Biochemist: The target is bleomycin resistance protein: MERKSHLLKGIPVLASLNIKKTVDFYQTKLGFNRLGYLDDNYAVIARDNFVVHFWKCNDKIHPENTSCYVDVEDIDTLYKELKTFGVIHPNGTLKNHPYGMREFAILDLDGNLIKFGQEIEN

The starting minibinder is: QKKEEELEEVLDAIEITYSRMINLIENFLESIGENGDEKIKKFRKKEFFKIFKYYLKIFLKLIKQFIKILLQ

Backbone model:
Amino acid sequence: MERKSHLLKGIPVLASLNIKKTVDFYQTKLGFNRLGYLDDNYAVIARDNFVVHFWKCNDKIHPENTSCYVDVEDIDTLYKELKTFGVIHPNGTLKNHPYGMREFAILDLDGNLIKFGQEIEN
Amino acid sequence: QKKEEELEEVLDAIEITYSRMINLIENFLESIGENGDEKIKKFRKKEFFKIFKYYLKIFLKLIKQFIKILLQ
């Protein structure tokens, strides 16, 4: 049997000014109910197939300049869900874009940008 | 008509919150079966009850709102 390496998936590593507060935000507001690791300097949390890591930083420039993009199945249901928990900003509402994606975005508590997107089917 | 729309919006929020609570419970129960560090298991239990209480407060607030609209 030939051995062959392959990449599996990407996992974003975002910045956090306070790890426990970040985990609380993602769990309560965004529904990230699986906690894989937690201490004062690092966390690993997940929702569905999406895993995210957080490193402890001491400067807001890090989270304010960090982003990730998440592919979503049934983005309209997710948007309605997140709207219920009050995390949708008027500047990040759900829209169709000319490049063929339906998208919205949120900012987490420290300013990391999370974009959600679904391919538009015609 | 307007009353029916308000009731439906609150009912949607109730359903969403309930689904969050069920998902939280299911994920927690799955985590109990995992081998692991007692430190992480203790943190998961503490976080579970904190988040469950948070969702329960929202759920009860939405029920109260639903009843208030219904009785208008």
């Amino acid at each position: 049997m030939e051995r062959k390496s392959h990449l599996l998936k990407g996992i974003p590593v975002l910045a956090s000014l306070n790890i426990k507060k970040t985990v609380d935000f993602y769990q309560t507001k965004l529904g990230f109910n699986r906690l894989g690791y937690l201490d004062d300097n690092y966390a690993v949390i997940a929702r569905d197939n999406f895993v995210v890591h957080f490193w402890k930083c001491n400067d807001k420039i890090h989270p304010e300049n960090t982003s990730c993009y998440v592919d979503v199945e049934d983005i309209d249901t997710l948007y309605k869900e997140l709207k219920t928990f009050g995390v949708i900003h008027p500047n990040g509402t759900l829209k169709n874009h000319p490049y063929g994606m339906r998208e919205f975005a949120i900012l987490d508590l420290d300013g990391n940008l999370i974009k959600f997107g679904q391919e538009i089917e015609n | 008509q307007k009353k029916e729309e308000e009731l439906e919006e609150v009912l949607d929020a109730i359903e969403i919150t309930y689904s969050r609570m069920i998902n939280l419970i299911e994920n927690f129960l799955e985590s109990i079966g995992e081998n692991g560090d007692e430190k992480i298991k203790k943190f998961r239990k503490k976080e579970f009850f904190k988040i469950f209480k948070y969702y329960l407060k929202i759920f009860l607030k939405l029920i109260k709102q639903f009843i208030k609209i219904l009785l208008q």

Structural biologist: All the structures and binding effects here are computed predictions, so experiments could show something different.

Biochemist: The first trial puts glutamine in place of Ser31, a residue in the binder's first helix with no lasting target contact. Is that likely to strengthen binding?

Structural biologist: Yes, likely. Gln31 lies against the target's Arg34 and hydrogen-bonds to the backbone of its Leu35, while the binder's Glu30 and Glu34 gain salt bridges to Arg34. The longer polar side chain probably reaches a target strand that serine cannot. This design becomes the incumbent, the one we build on and compare against.

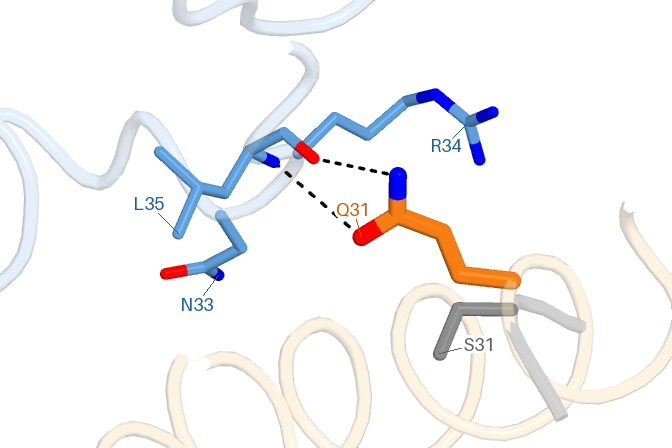
Glutamine in place of Ser31 near the target's Asn33, Arg34 and Leu35, with the old side chain gray, the new one orange and target residues blue. These views use one predicted model apiece and draw its polar contacts as dashes; the text counts only contacts that most of the models share.

Biochemist: In the second helix, Ile51 rests on the target's Gln27. Would valine in its place hurt how the binder sticks?

Structural biologist: No, it should help, actually. Val51 touches both Gln27 and Thr28 of the target. Valine is similarly branched and nonpolar but a carbon smaller, which may let it settle more easily against the target helix. We keep it.

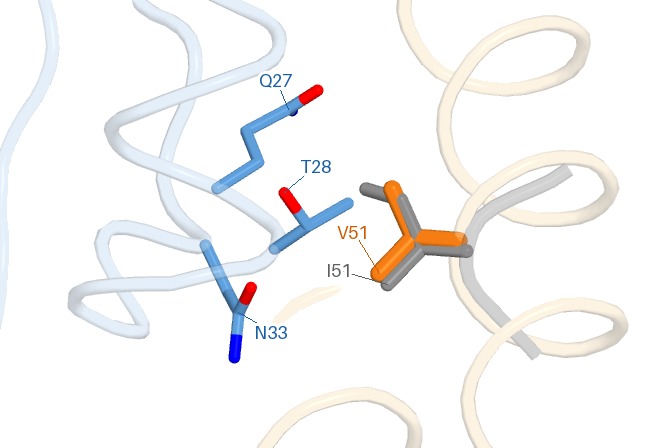
Valine in place of Ile51, with the target's Gln27, Thr28 and Asn33.

Biochemist: The binder's Asn27, in the first helix, meets the target's Asn33 and Arg34. Should I expect glutamine in its place to leave binding intact, or change it?

Structural biologist: Expect it to stay intact. Gln27 touches Asn33 but not Arg34, and the binder's Asn23 picks up a hydrogen bond to Asn33. The longer amide seems to offer no net advantage, so the incumbent stands.

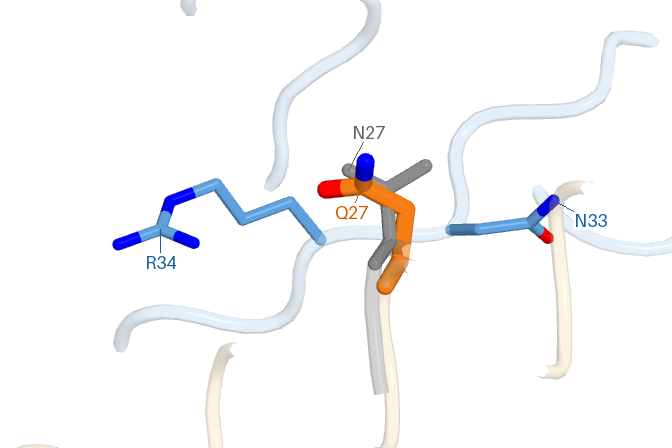
Glutamine in place of Asn27, beside the target's Asn33 and Arg34.

Biochemist: Now serine in place of both Ala13 and Tyr55. Ala13, in the first helix, only grazes the target's Thr84. Tyr55, in the second, contacts the target's Thr28 and Phe85 and hydrogen-bonds to the backbone of its Gln27 and Thr28. Is the pair likely to strengthen binding?

Structural biologist: Yes, the prediction improves, and both substitutions carry forward. Ser13 hydrogen-bonds to Thr84, while Ser55 retains only the Phe85 contact. The binder's Thr17 now reaches Phe85, its Phe43 reaches Val23 and its Asn23 bonds to Asn33, though its Ile16 leaves Thr84. The new hydroxyl at 13 may help, or removing the ring may let the helices reseat. Neither substitution appears alone, so neither can take the credit.

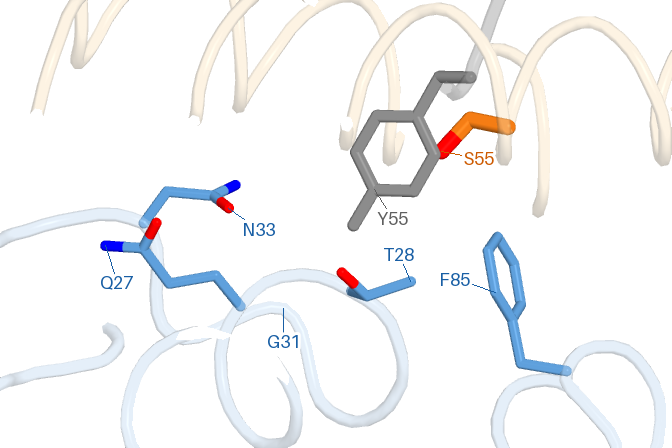
Serine in place of Tyr55, with the target's Gln27, Thr28, Gly31, Asn33 and Phe85.

Biochemist: Ile58, in the second helix, leans on the target's Phe85. Would leucine in its place hurt binding?

Structural biologist: No, likely no real effect. Leu58 meets the same ring, the binder's Ser13 nestles against Thr84, and its Arg20 loses touch with the target's Gly31. Either nonpolar shape appears to suit Phe85. The incumbent keeps isoleucine.

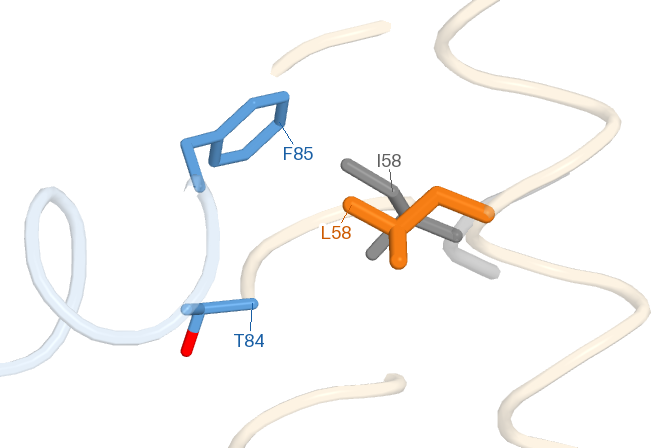
Leucine in place of Ile58, near the target's Thr84 and Phe85.

Biochemist: A turn earlier, Tyr54 lies against the target's Thr28, Lys29 and Phe85, and hydrogen-bonds to Lys29. Should I expect glutamate in its place to change binding?

Structural biologist: Yes, for the worse, by the prediction. Glu54 touches only Thr28 and forms no salt bridge with Lys29. The binder also loses its Thr17 contact with Phe85 and its Arg20 contact with Gly31. A carboxylate probably cannot replace a ring that covers nonpolar surface while presenting a hydroxyl. Tyrosine stays.

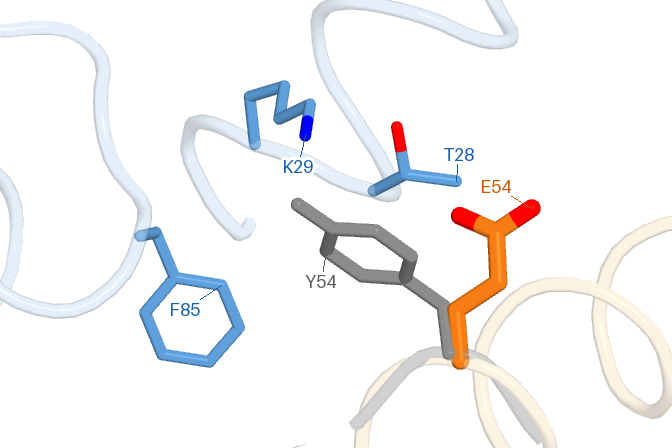
Glutamate in place of Tyr54, with the target's Thr28, Lys29 and Phe85.

Biochemist: Glu47, also in the second helix, sits against the target's Asp24, another negative charge. Is glutamine in its place likely to strengthen binding?

Structural biologist: Yes, likely. Gln47 hydrogen-bonds to the target's Asp24 and Gln27, and rests against the latter. An amide of nearly the same shape presumably removes the repulsion while supplying a hydrogen-bond donor. This is the new incumbent.

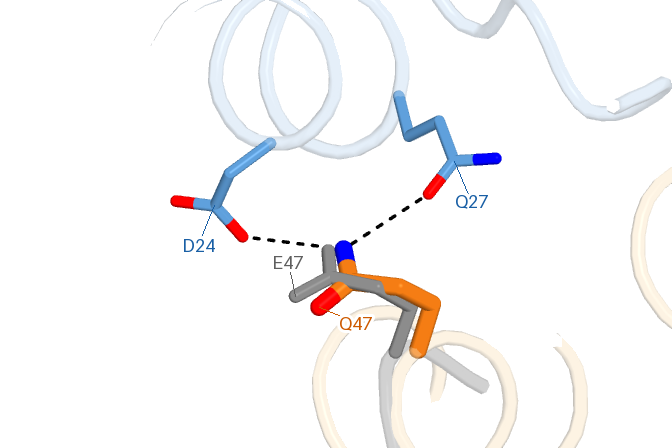
Glutamine in place of Glu47, beside the target's Asp24 and Gln27.

Biochemist: Lys45, on the same helix, has no persistent contact with the target. Would glutamate in its place hurt?

Structural biologist: No, the predicted binding is about the same. Glu45 makes no lasting contact either, so the reversed charge is probably too far from the target to matter. The incumbent is unchanged.

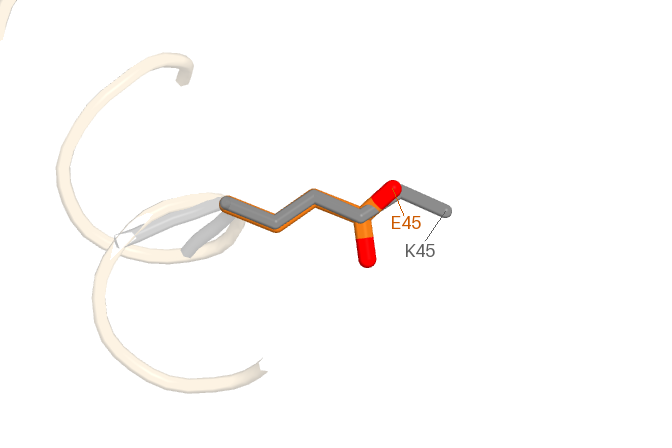
Glutamate in place of Lys45, with no target residue near enough to draw.

Biochemist: Further along, Lys50 touches the target's Asp24 and forms a salt bridge with it. Should I expect glycine in its place to leave binding intact, or change it?

Structural biologist: Expect a change for the worse. Gly50 has no stable target contact, and the binder's Arg20 slips off Gly31. Losing the charge pair is the likely cause, though glycine can also loosen a helix. We retain lysine.

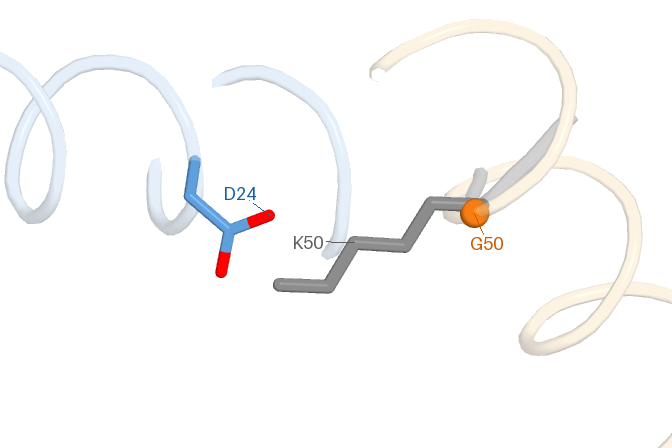
Glycine in place of Lys50, with the target's Asp24.

Biochemist: In the first helix, take valine in place of Arg20 and serine in place of Glu30. Arg20 hydrogen-bonds to the backbone of the target's Thr28 and Lys29, touches its Gly31, Glu81 and Phe85, and forms a salt bridge with Glu81, though it lies near the target's positive Arg47. Glu30 pairs with the target's Arg34. Is this likely to strengthen binding?

Structural biologist: No, it probably weakens it greatly. Val20 still touches Glu81 and Phe85, and Ser30 just brushes Arg34, but the salt bridges and backbone bonds are gone. The binder's Ser55 gains contact with Phe85, while its Asn23 loses the bond to Asn33. I suspect the loss of arginine's network matters most, but this trial cannot separate the substitutions. Neither is kept.

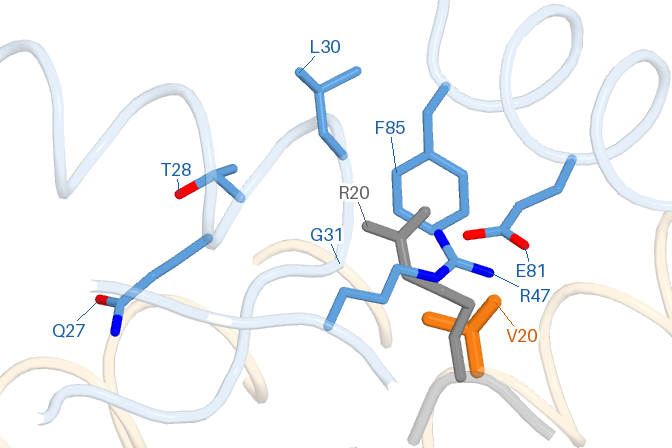
Valine in place of Arg20, with target residues including Thr28, Gly31, Arg47, Glu81 and Phe85.

Biochemist: Leu24, in the first helix, rests against the target's Asn33. Would asparagine in its place hurt binding?

Structural biologist: Yes, it's predicted to hurt. Asn24 still touches Asn33 but makes no hydrogen bond to it, and the binder's Thr17 and Phe43 lose the target's Phe85 and Val23, respectively. Leucine favors helices more than asparagine does and may help hold the binder's shape, so a polar neighbor need not call for a polar residue. Leucine stays.

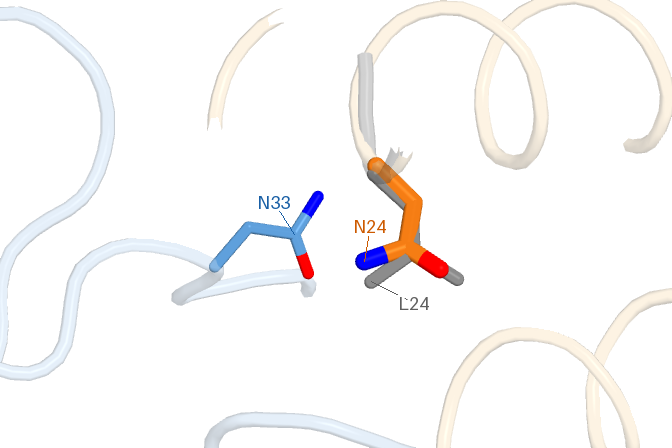
Asparagine in place of Leu24, beside the target's Asn33.

Biochemist: The binder's Gln47 hydrogen-bonds to the target's Asp24 and Gln27. Should I expect arginine in its place to leave binding intact, or change it?

Structural biologist: Change it, much for the worse, according to the prediction. No reliable bound arrangement emerges, so there are no contacts to explain why. Although its charge complements Asp24, arginine may be too long here, or may repel the binder's own Lys50. Glutamine outperforms both charged residues tried and remains.

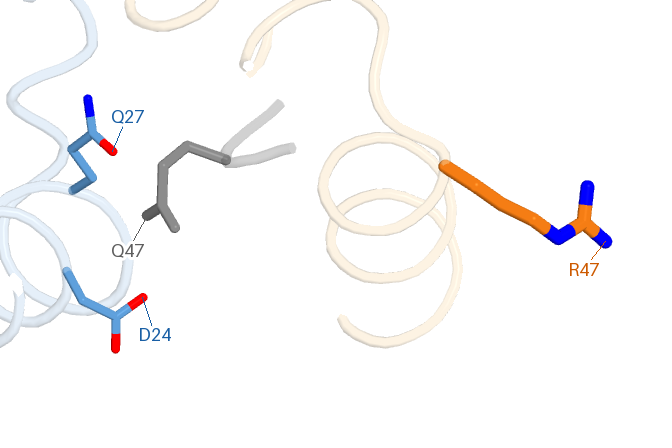
Arginine in place of Gln47, overlaid on the incumbent's pose, with the target's Asp24 and Gln27.

Biochemist: Thr17, in the first helix, touches the target's Phe85. Is tryptophan in its place likely to strengthen binding?

Structural biologist: No, it probably weakens it sharply. Trp17 still meets Phe85, but the binder's Ser13 loses its hydrogen bond to Thr84, its Arg20 leaves Gly31, and its Asn27 leaves Arg34. The bulky ring may wedge the surfaces apart. We keep threonine.

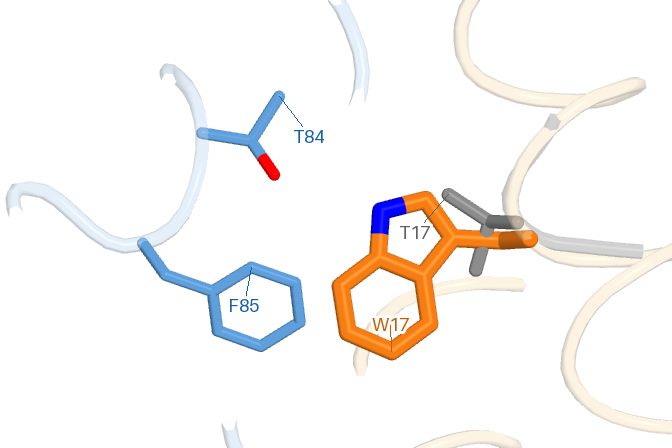
Tryptophan in place of Thr17, near the target's Thr84 and Phe85.

Biochemist: Leucine in place of Ile58, against the target's Phe85, comes up again now that the binder carries Gln47. Would it hurt here?

Structural biologist: No, again likely no real effect. Leu58 holds the Phe85 contact, the binder's Ser13 and Ile16 settle against Thr84, and its Arg20 leaves Gly31. The two isomers look interchangeable, and the incumbent stands.

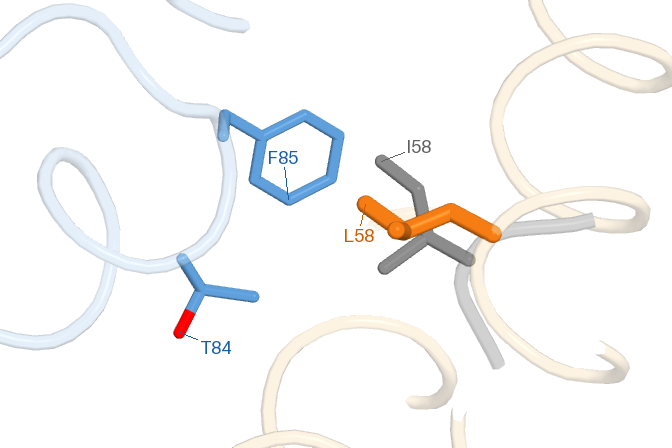
Leucine in place of Ile58, with the target's Thr84 and Phe85.

Biochemist: Phe43, in the second helix, spans the target's Lys20, Val23, Leu35 and Leu38. Should I expect isoleucine in its place to change binding?

Structural biologist: No, it should leave binding intact. Ile43 keeps only Leu35 and Leu38, and the binder's Ser13 bond to Thr84, Thr17 contact with Phe85 and Arg20 contact with Gly31 all lapse. Covering the leucines may be enough, though the contacts don't explain why those losses cost so little. Phenylalanine stays.

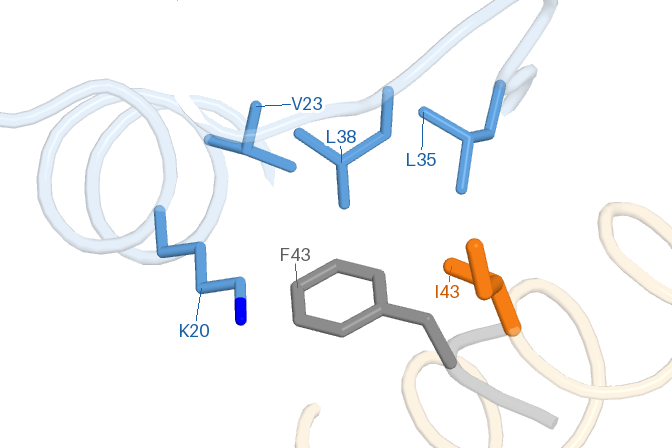
Isoleucine in place of Phe43, with the target's Lys20, Val23, Leu35 and Leu38.

Biochemist: Next is asparagine in place of Leu24, which touches the target's Asn33, together with glutamate in place of Ile25, which has no regular target contact. Is that likely to strengthen binding?

Structural biologist: No, it probably weakens it severely, and no dependable bound structure is predicted. This fares worse than Asn24 alone, so Glu25 appears to add harm, at least in this combination. Removing adjacent nonpolar side chains may destabilize the binder's fold. Both are dropped.

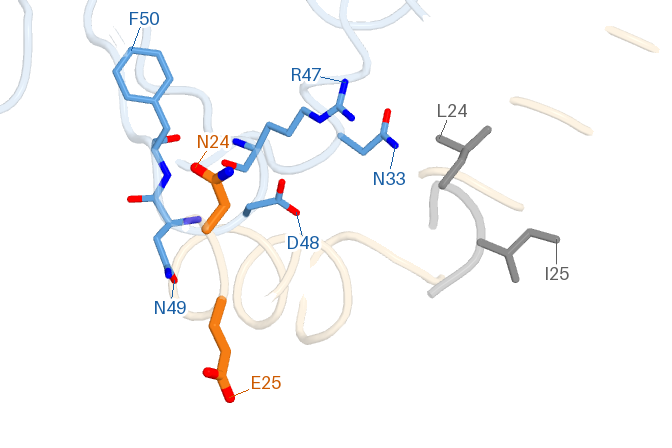
Asparagine in place of Leu24 and glutamate in place of Ile25, overlaid on the incumbent's pose, with the target's Asn33, Arg47, Asp48, Asn49 and Phe50.

Biochemist: The binder's Asn27 contacts the target's Asn33 and Arg34, and its Ile58 contacts Phe85. Would serine in place of Asn27, with leucine in place of Ile58, hurt binding?

Structural biologist: No, likely no real effect. Ser27 and the binder's Gln31 hydrogen-bond to the backbone of Asn33, Leu58 touches Thr84 and Phe85, and the binder's Ile16 reaches Thr84. Against that, its Glu30 salt bridge to Arg34, Asn23 bond to Asn33 and Arg20 contact with Gly31 disappear. Gains and losses seem to cancel, and the incumbent holds.

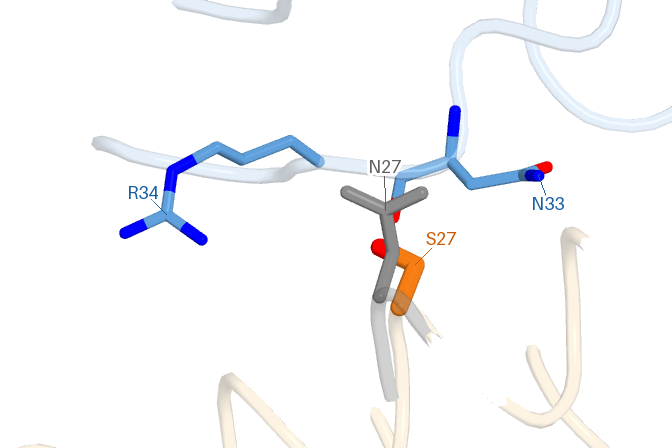
Serine in place of Asn27, beside the target's Asn33 and Arg34.

Biochemist: And serine in place of Asn27 alone, at that same spot by Asn33 and Arg34? Should I expect binding to stay intact, or change?

Structural biologist: Intact, in the prediction. Ser27 touches Asn33 without the backbone bond. The binder's Ser55 gains Phe85, while its Asn23 bond and Arg20 contact with Gly31 again go. This position seems tolerant of polar side chains of different lengths. Asparagine remains.

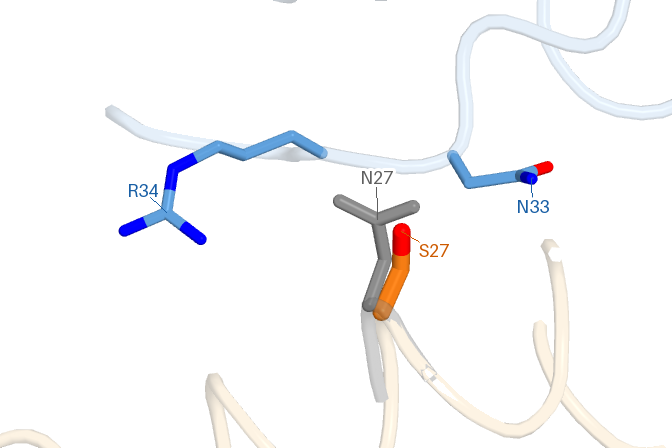
Serine in place of Asn27, with the target's Asn33 and Arg34.

Biochemist: Now serine in place of Asn27, by the target's Asn33 and Arg34, comes with glutamate in place of Lys46, a second-helix residue that makes no sustained target contact. Is that likely to strengthen binding?

Structural biologist: No, probably neutral. Ser27 again touches Asn33, the binder's Asn23 loses its hydrogen bond, and Glu46 stays clear of the target. As at 45, the charge seems unimportant. Neither substitution is adopted.

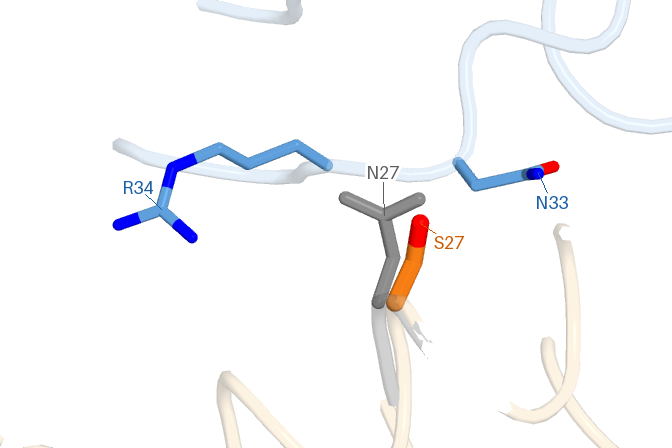
Serine in place of Asn27, near the target's Asn33 and Arg34.

Biochemist: Which design comes out best overall?

Structural biologist: The incumbent, with Ser13, Gln31, Gln47, Val51 and Ser55. It is predicted to bind far better than the starting design, with a confidently modelled interface. Its sequence is: QKKEEELEEVLDSIEITYSRMINLIENFLEQIGENGDEKIKKFRKKQFFKVFKYSLKIFLKLIKQFIKILLQ

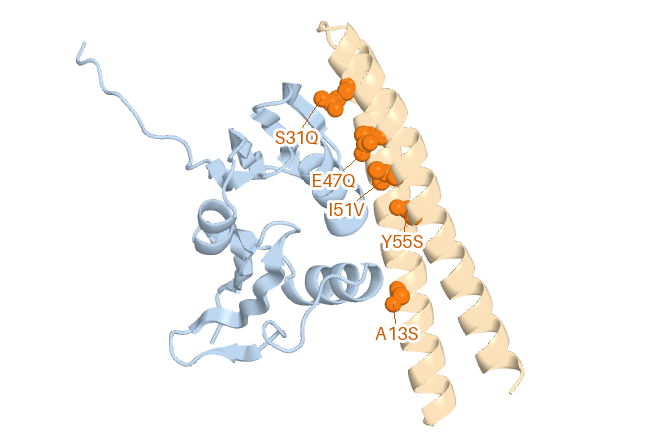
The final complex, with the target pale blue, the binder pale orange and side chains that differ from the start shown as orange spheres.

Biochemist: So what does this target want from a binder?

Structural biologist: On the first helix, the predictions favor Arg20 reaching the target's Glu81 and the backbone of Thr28 and Lys29, although its role is never tested alone. They favor a compact residue at 17 beside Phe85, leucine at 24, and glutamine at 31 reaching the Leu35 backbone. The model also places the binder's Glu30 and Glu34 against the target's Arg34, and its Glu9 and Asp12 against Lys80. Serines at 13 and 55 are supported only as a pair.

On the second helix, they favor neutral glutamine at 47 and positive lysine at 50 around the target's Asp24, small nonpolar valine at 51 against Thr28, and tyrosine at 54 across Lys29 and Phe85. Positions 43 and 58 accept the nonpolar alternatives tried, 27 accepts several polar ones, and 45 and 46 tolerate charge reversal.

The predictions argue against tryptophan's bulk at 17, either charge at 47, glycine at 50, glutamate at 54, stripping the charges from 20 and 30 together, and making 24 polar, especially along with 25.